Interviewer: What is the target, and where is its site?

Designer: It is a DUF5615 domain-containing protein from Sphingomonas. The site spans loops and neighbouring helices, mixing charged side chains, hydrophobic ones and exposed backbone. All structures and binding outcomes here are computed, not measured.

Interviewer: The target sequence is: MKLLADQNVHRRVVLRLRDAGYDVEFILETMPGRLDEQILARPDIGELVFITGDKGFGRWIFDLGLPRPLSILYSRLPQPDWADTADRLLRILEEGVAPGQMITITKDGERTKPFPLGASNG

The starting 64-residue minibinder, our first template, is: MSELEKRSFDKLKKVFKNLKDNYDDEEEILELVKKAGENVEGIDPKKLSKFFDKELKKIIKKLQ

Folding the sequences together gives this model.
Amino acid sequence: MKLLADQNVHRRVVLRLRDAGYDVEFILETMPGRLDEQILARPDIGELVFITGDKGFGRWIFDLGLPRPLSILYSRLPQPDWADTADRLLRILEEGVAPGQMITITKDGERTKPFPLGASNG
Amino acid sequence: MSELEKRSFDKLKKVFKNLKDNYDDEEEILELVKKAGENVEGIDPKKLSKFFDKELKKIIKKLQ
């Protein structure tokens, strides 16, 4: 399982996930400045669990039907709270992430929403 | 300004915020900024140059 961290994810979250043994590509390092649709246009996007702090990806997938990651982990935790964010992500990843889900992470818990049924095979 | 230009600036602002807040090595920052400039589309070159100059000065000042 490969993770793709959006350019708005705290650097230390990425480092903490890598230290735990996850294969994490960080968009700030590999695709800085790319727009959401450019990220989603990656040929390998359907194999990646996408981590982001930006609510905009919901619109691209649920409303506009763009190609979609394997699943999305959307953190609403404050970015300065990177350690709490990393701890929450590690627990979710250890429990396992089902394909085709958007998991929203808040201070009060997680909320899971399946991707819409569609023609996309990504 | 066009919708594409607005969205592109919004992405750049997020890139520079992360670099300013969470990075402390000037050489690494400059390399990432260069790559962001190569990747970004739809921004007037004069506006882009002004934005980069302004934001890099803030980052370098913070590192001092």
């Amino acid at each position: 399982m490969k993770l793709l961290a959006d350019q708005n994810v705290h650097r230390r979250v990425v480092l903490r996930l890598r230290d735990a043994g996850y294969d994490v590509e960080f968009i700030l390092e590999t695709m800085p400045g790319r727009l959401d649709e450019q990220i989603l246009a990656r040929p390998d996007i359907g194999e990646l669990v996408f981590i982001t702090g930006d609510k905009g990806f919901g619109r691209w997938i649920f409303d506009l039907g763009l190609p979609r990651p394997l699943s999305i982990l959307y953190s609403r935790l404050p970015q300065p709270d990177w350690a709490d964010t990393a701890d929450r992500l590690l627990r979710i990843l250890e429990e396992g992430v089902a394909p085709g889900q958007m998991i929203t992470i808040t201070k009060d818990g997680e909320r899971t929403k399946p991707f819409p049924l569609g023609a996309s095979n990504g | 300004m066009s919708e594409l230009e607005k969205r592109s600036f919004d992405k750049l602002k997020k890139v520079f915020k992360n670099l300013k807040d969470n990075y402390d090595d000037e050489e690494e920052i400059l390399e990432l900024v260069k790559k962001a400039g190569e990747n970004v589309e739809g921004i007037d070159p004069k506006k882009l140059s002004k934005f980069f100059d302004k934001e890099l000065k803030k980052i370098i000042k913070k590192l001092q």

The first round changes the binder's S to V at position 8, K to R at 11, V to G at 40 and L to T at 48. K11 lies against target L35 and pairs with D36 and D54; S8 grazes target L35, V40 grazes G33, and L48 has no steady contact. Is binding predicted to strengthen or weaken?

Designer: To weaken, so the template stays. V8 meets target L35 and the arginine pairs with D6 and D36, but binder contacts to target L28, E29 and R34 lapse. No single mutation can be blamed.

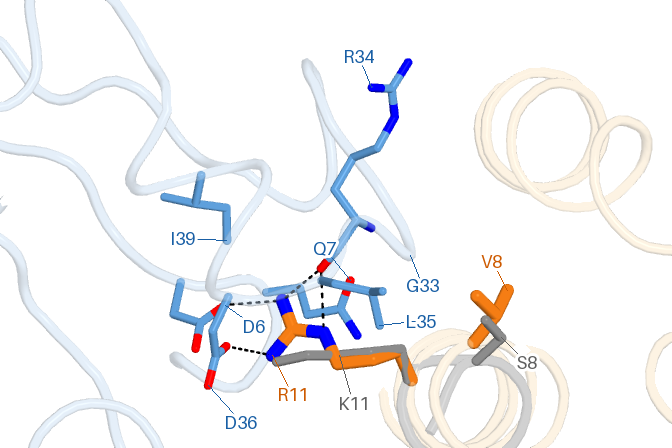
K to R at 11 and S to V at 8 near target D6, L35 and D36, with old side chains gray, new ones orange and target residues blue. Here and below, any dashes link polar atoms that lie close in one sampled model; a bond that most other predictions lack is treated as absent in the text.

Interviewer: Binder K35 hydrogen-bonds to the backbone of target E29 and rests on P32. Following K to E at position 35, how does binding compare with the template?

Designer: It is predicted to be worse. Glutamate keeps the P32 contact but cannot donate that hydrogen bond, a likely cost. Salt bridges to target R11 and R34 also disappear.

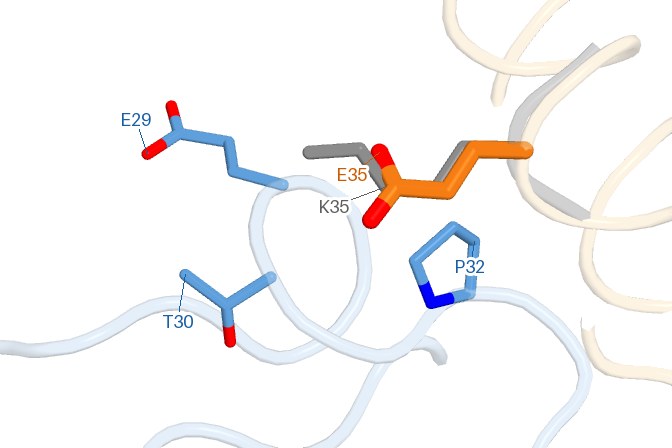
K to E at 35, beside target E29, T30 and P32.

Interviewer: Binder L30 has no steady target contact. Would ordering L to K at position 30 give me a better binder?

Designer: No, a predicted equivalent, and it is not kept. Lysine makes no steady contact either, so this position probably faces away.

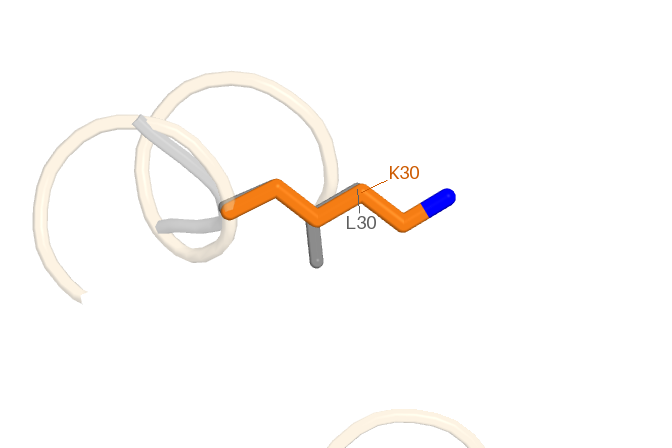
L to K at 30, with no target residue close enough to draw.

Interviewer: Next come S to V at position 8, K to Q at 11, K to L at 13 and N to R at 39. Binder S8 and K11 sit as before, K13 has no partner, and N39 hydrogen-bonds to target P32 and R34. Is the effect on affinity positive, negative or null?

Designer: Null, as modelled, so the template stands. Q11 rests on target G33 and R39 on P32. New packing, including binder L12 on target G33, may offset the lost salt bridges and hydrogen bonds.

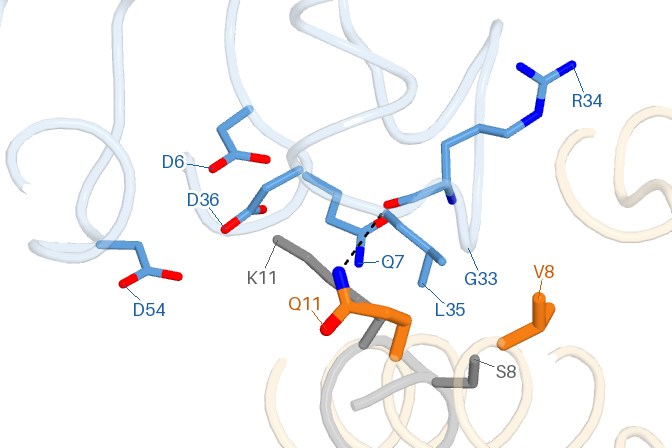
K to Q at 11 and S to V at 8, near target G33, L35 and D36.

Interviewer: Binder E28 forms a salt bridge with target R11. Does E to Q at position 28 make a poorer binder?

Designer: No, an equivalent one by prediction, and it is not adopted. Glutamine loses the contact, suggesting this bridge adds little here.

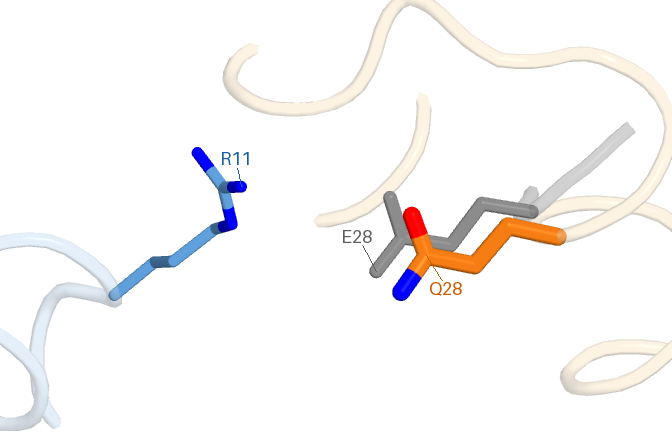
E to Q at 28, beside target R11.

Interviewer: K to H at position 11 replaces the lysine that pairs with target D36 and D54. Should binding strengthen or weaken?

Designer: It is predicted to weaken sharply. Histidine touches target L35 and hydrogen-bonds to Q7, but loses both salt bridges. Lost charge may be only part of the reason, since glutamine was tolerated alongside other mutations.

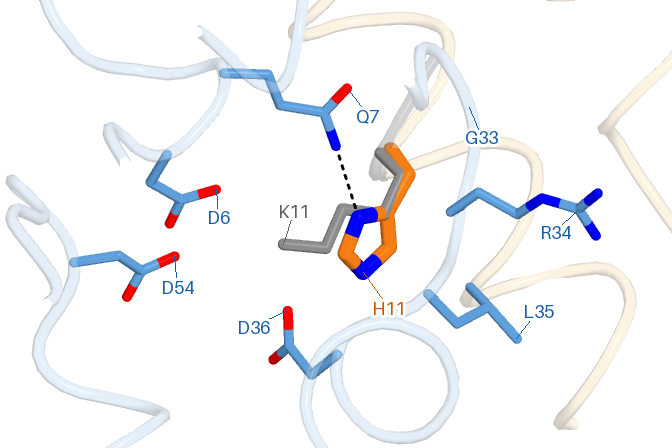
K to H at 11, near target Q7, L35, D36 and D54.

Interviewer: Now take K to D at position 11, K to Y at 14, Y to M at 23 and E to M at 41. Both lysines pair with target D54, Y23 lies against target R11 and L28, and E41 pairs with R34. How does this compare with the template?

Designer: Far worse in prediction, with no reliable placement on the target. Removing several salt bridges together is a plausible cause.

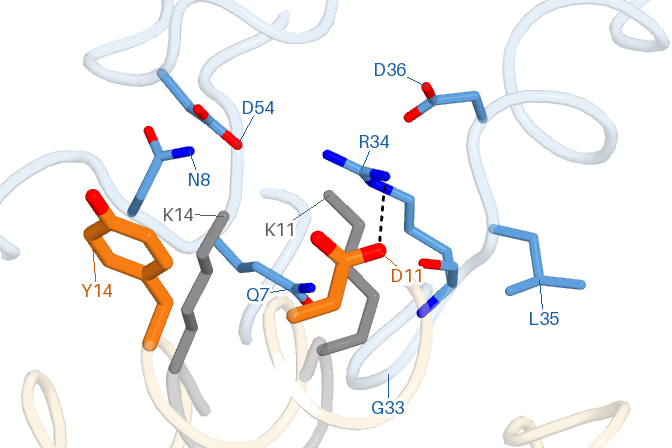
K to D at 11 and K to Y at 14, near target Q7, D36 and D54.

Interviewer: Consider R to K at position 7, K to I at 11, and N to D at both 18 and 22. Binder R7 and K11 pair with target acids, while N18 hydrogen-bonds to the target backbone at Q7 and V9, and N22 to H10. Would ordering this improve my binder?

Designer: No, expect a much worse one. Its position is too uncertain to read contacts from, though the aspartates remove hydrogen-bond donors, which may contribute.

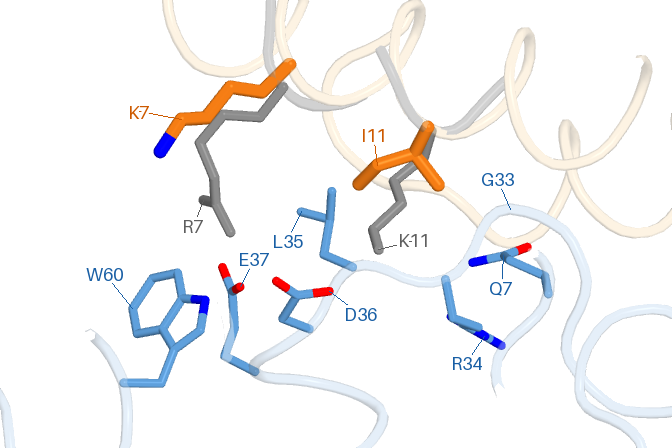
K to I at 11 and R to K at 7, overlaid on the template's pose near target D36, E37 and W60.

Interviewer: A mutation of K to A at position 35 trims the side chain reaching target E29 and P32. What is the effect on affinity?

Designer: Negative, as computed. Alanine only brushes P32, and binder R7 leaves target W60. As with glutamate, the missing hydrogen bond probably matters.

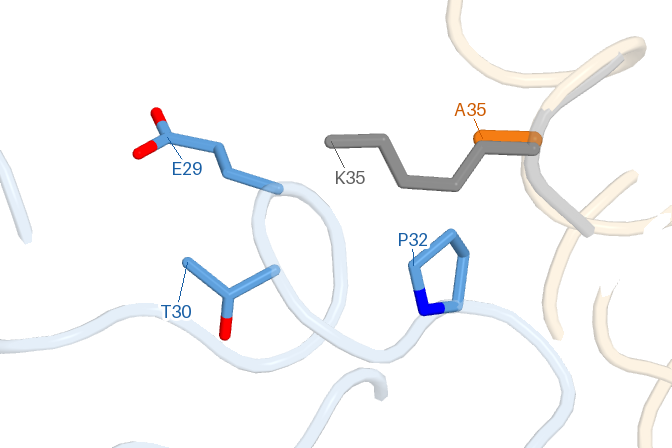
K to A at 35, beside target E29, T30 and P32.

Interviewer: This round has L to F at position 4, E to Q at 28, A to S at 36 and E to V at 41. L4 grazes target L35, A36 meets P32, and the glutamates pair with target R11 and R34. Is it a poorer binder?

Designer: Yes, by prediction. F4 settles against target L35 and S36 keeps P32, but both bridges vanish. The mutation at 28 was neutral alone, so suspicion falls on the others or the combination.

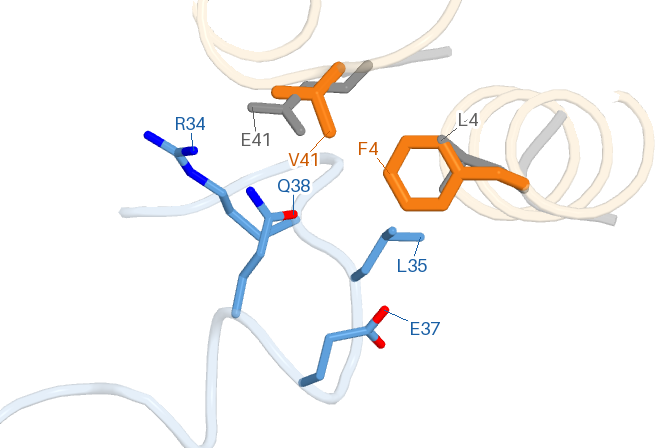
E to V at 41 and L to F at 4, near target R34, L35 and Q38.

Interviewer: Binder L19 just reaches target L28. Does L to F at position 19 strengthen or weaken predicted binding?

Designer: It weakens it. The ring sits against L28, and binder K11 gains contact with target Q7, so the contacts do not explain the loss.

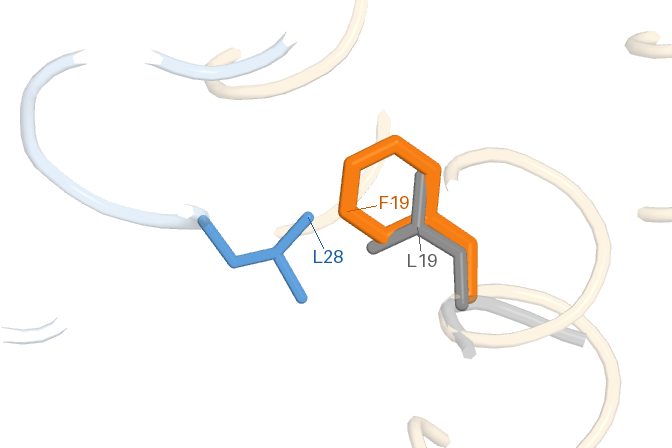
L to F at 19, beside target L28.

Interviewer: Still on the starting template, we have L to V at position 4, K to E at 11, N to W at 22 and A to I at 36. L4 skims target L35, K11 bridges to D36 and D54, N22 bonds to H10, and A36 meets P32. How does binding compare?

Designer: It is predicted to be better, and this becomes the template. The binder shifts: W22 lies against target N8 and Q79, its backbone bonding to H10, and I36 spans target L28 and P32. E11 hydrogen-bonds to target Q7, while V4 stays peripheral. Binder S8 and Y23 gain hydrogen bonds to the target backbone. Broader packing and these bonds may outweigh the lost salt bridges, but no mutation is isolated.

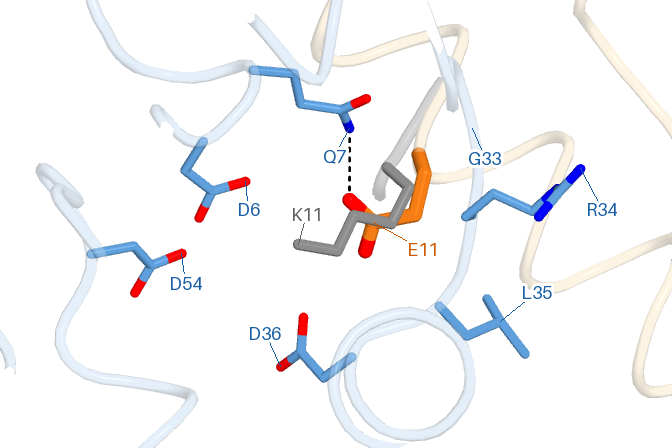
K to E at 11, near target Q7, G33, D36 and D54.

Interviewer: In this template, binder E31 pairs with target R11. Would ordering E to W at position 31 give me a better binder?

Designer: Yes, the prediction is better, and the mutation is carried forward. Tryptophan lies against target R11 and E29, and the backbone of binder N39 gains a bond to target R34. The broad ring probably covers enough surface to repay the loss of the glutamate's bridge and another from binder K35 to target E29.

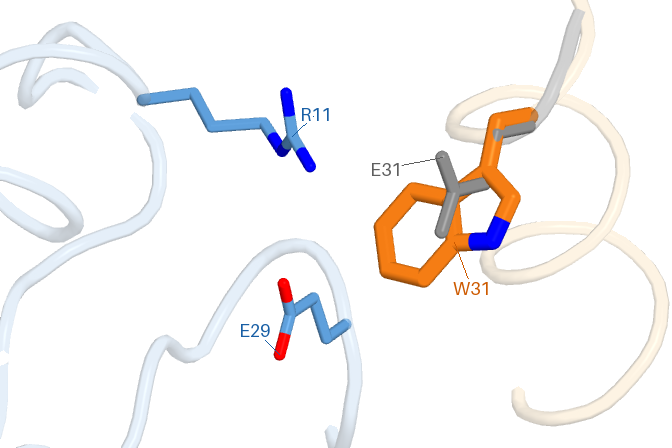
E to W at 31, beside target R11 and E29.

Interviewer: Next are L to F at position 12, D to I at 25, K to Q at 35 and E to Q at 41. L12 rests on target P32 and G33, and E41 pairs with R34; D25 grazes target R12, and K35 grazes E29 and P32. Is this a poorer binder?

Designer: Yes, far poorer as modelled, with no dependable bound arrangement. Phenylalanine might crowd the target loop, while glutamine at 41 gives up a charge pair.

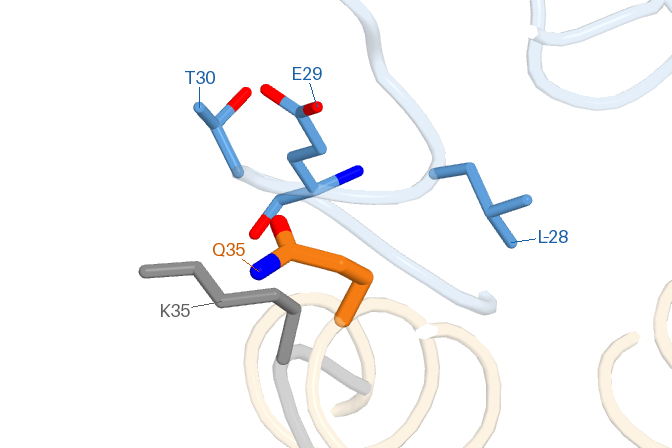
K to Q at 35, overlaid on the template's pose near target L28, E29 and T30.

Interviewer: What about L to V at position 12, Y to D at 23, D to H at 25 and L to Y at 32? Binder L12 and D25 sit as just described, Y23 contacts target H10 and R11, and L32 contacts target R11 and L28. Is the effect positive, negative or null?

Designer: Strongly negative in prediction, and the docking is uncertain. Losing the ring at 23 and resizing both leucines could spoil the fit.

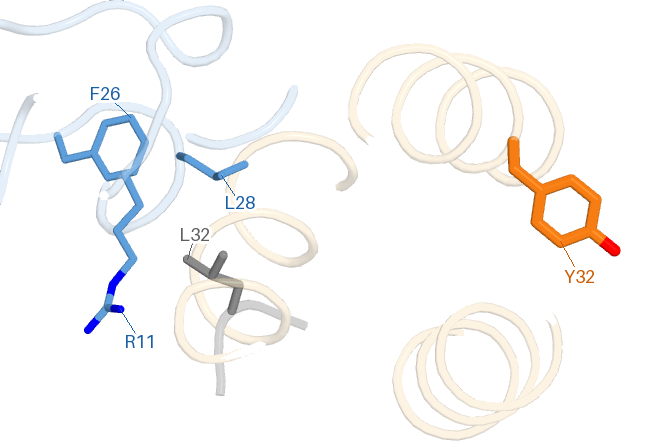
L to Y at 32, overlaid on the template's pose near target R11, F26 and L28.

Interviewer: Another round makes V to Y at position 4, V to I at 15, L to D at 32 and N to I at 39. V4 brushes target L35 and Q38, V15 and L32 share target L28, and N39 hydrogen-bonds to E29 and R34. Does binding strengthen or weaken?

Designer: It is predicted to weaken greatly, leaving no trustworthy pose. Placing a charge against hydrophobic target L28 is one possible cause.

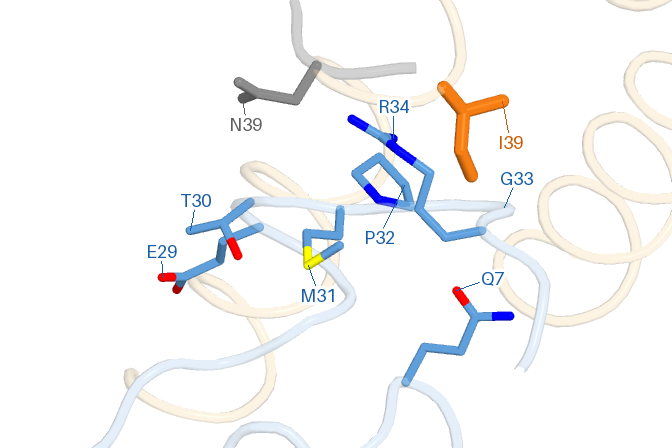
N to I at 39, overlaid on the template's pose near target E29, P32 and R34.

Interviewer: Take E to Q at position 11, W to N at 22, L to Y at 32 and I to S at 36. E11 bonds to target Q7, W22 covers N8, Q79 and P80, and L32 and I36 both meet target L28. How does this compare with the template?

Designer: Its predicted binding is far worse. The pose moves, with Q11 bonding to target R34 and D36, N22 to H10, and Y32 touching L28 and E29. S36 keeps only target P32, and binder S8 and L12 lose their hold on target G33. The new polar contacts apparently cannot replace the lost packing.

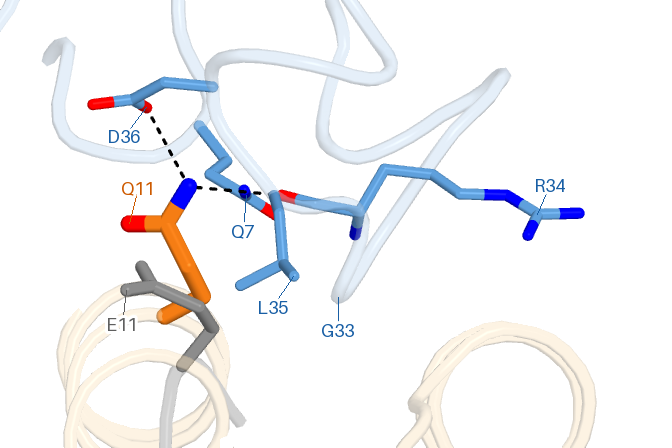
E to Q at 11, near target Q7, G33, R34 and D36.

Interviewer: Which design is best overall?

Designer: The predictions favor the one carrying L to V at position 4, K to E at 11, N to W at 22, E to W at 31 and A to I at 36: MSEVEKRSFDELKKVFKNLKDWYDDEEEILWLVKKIGENVEGIDPKKLSKFFDKELKKIIKKLQ

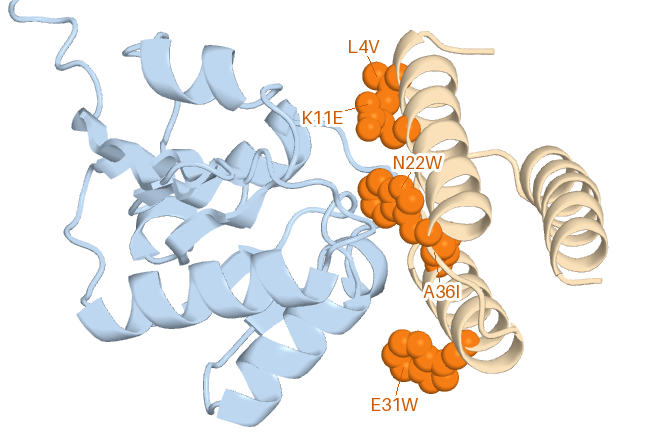
The final complex, with the target pale blue, the binder pale orange and side chains that differ from the start as orange spheres.

Interviewer: So what does this target want from a binder?

Designer: The predictions favor aliphatic side chains at binder positions 12, 15, 32 and 36, covering target L28, P32 and G33. Beside them go aromatics: binder W22 on target N8, Q79 and P80, Y23 on H10 and R11, and W31 on R11 and E29. Only W31 shows its benefit in isolation.

Polar binder residues complete the modelled interface, with S8, E11 and N39 hydrogen-bonding, and R7 and E41 pairing with target E37 and R34. Position 11 seems to depend on context, with lysine suiting the starting pose and glutamate the shifted one.

In the starting pose, the predictions disfavor histidine at 11, phenylalanine at 19, and glutamate or alanine at 35. In the shifted pose, they disfavor combinations that resize the leucines at 12 and 32 or swap packing residues for small polar ones.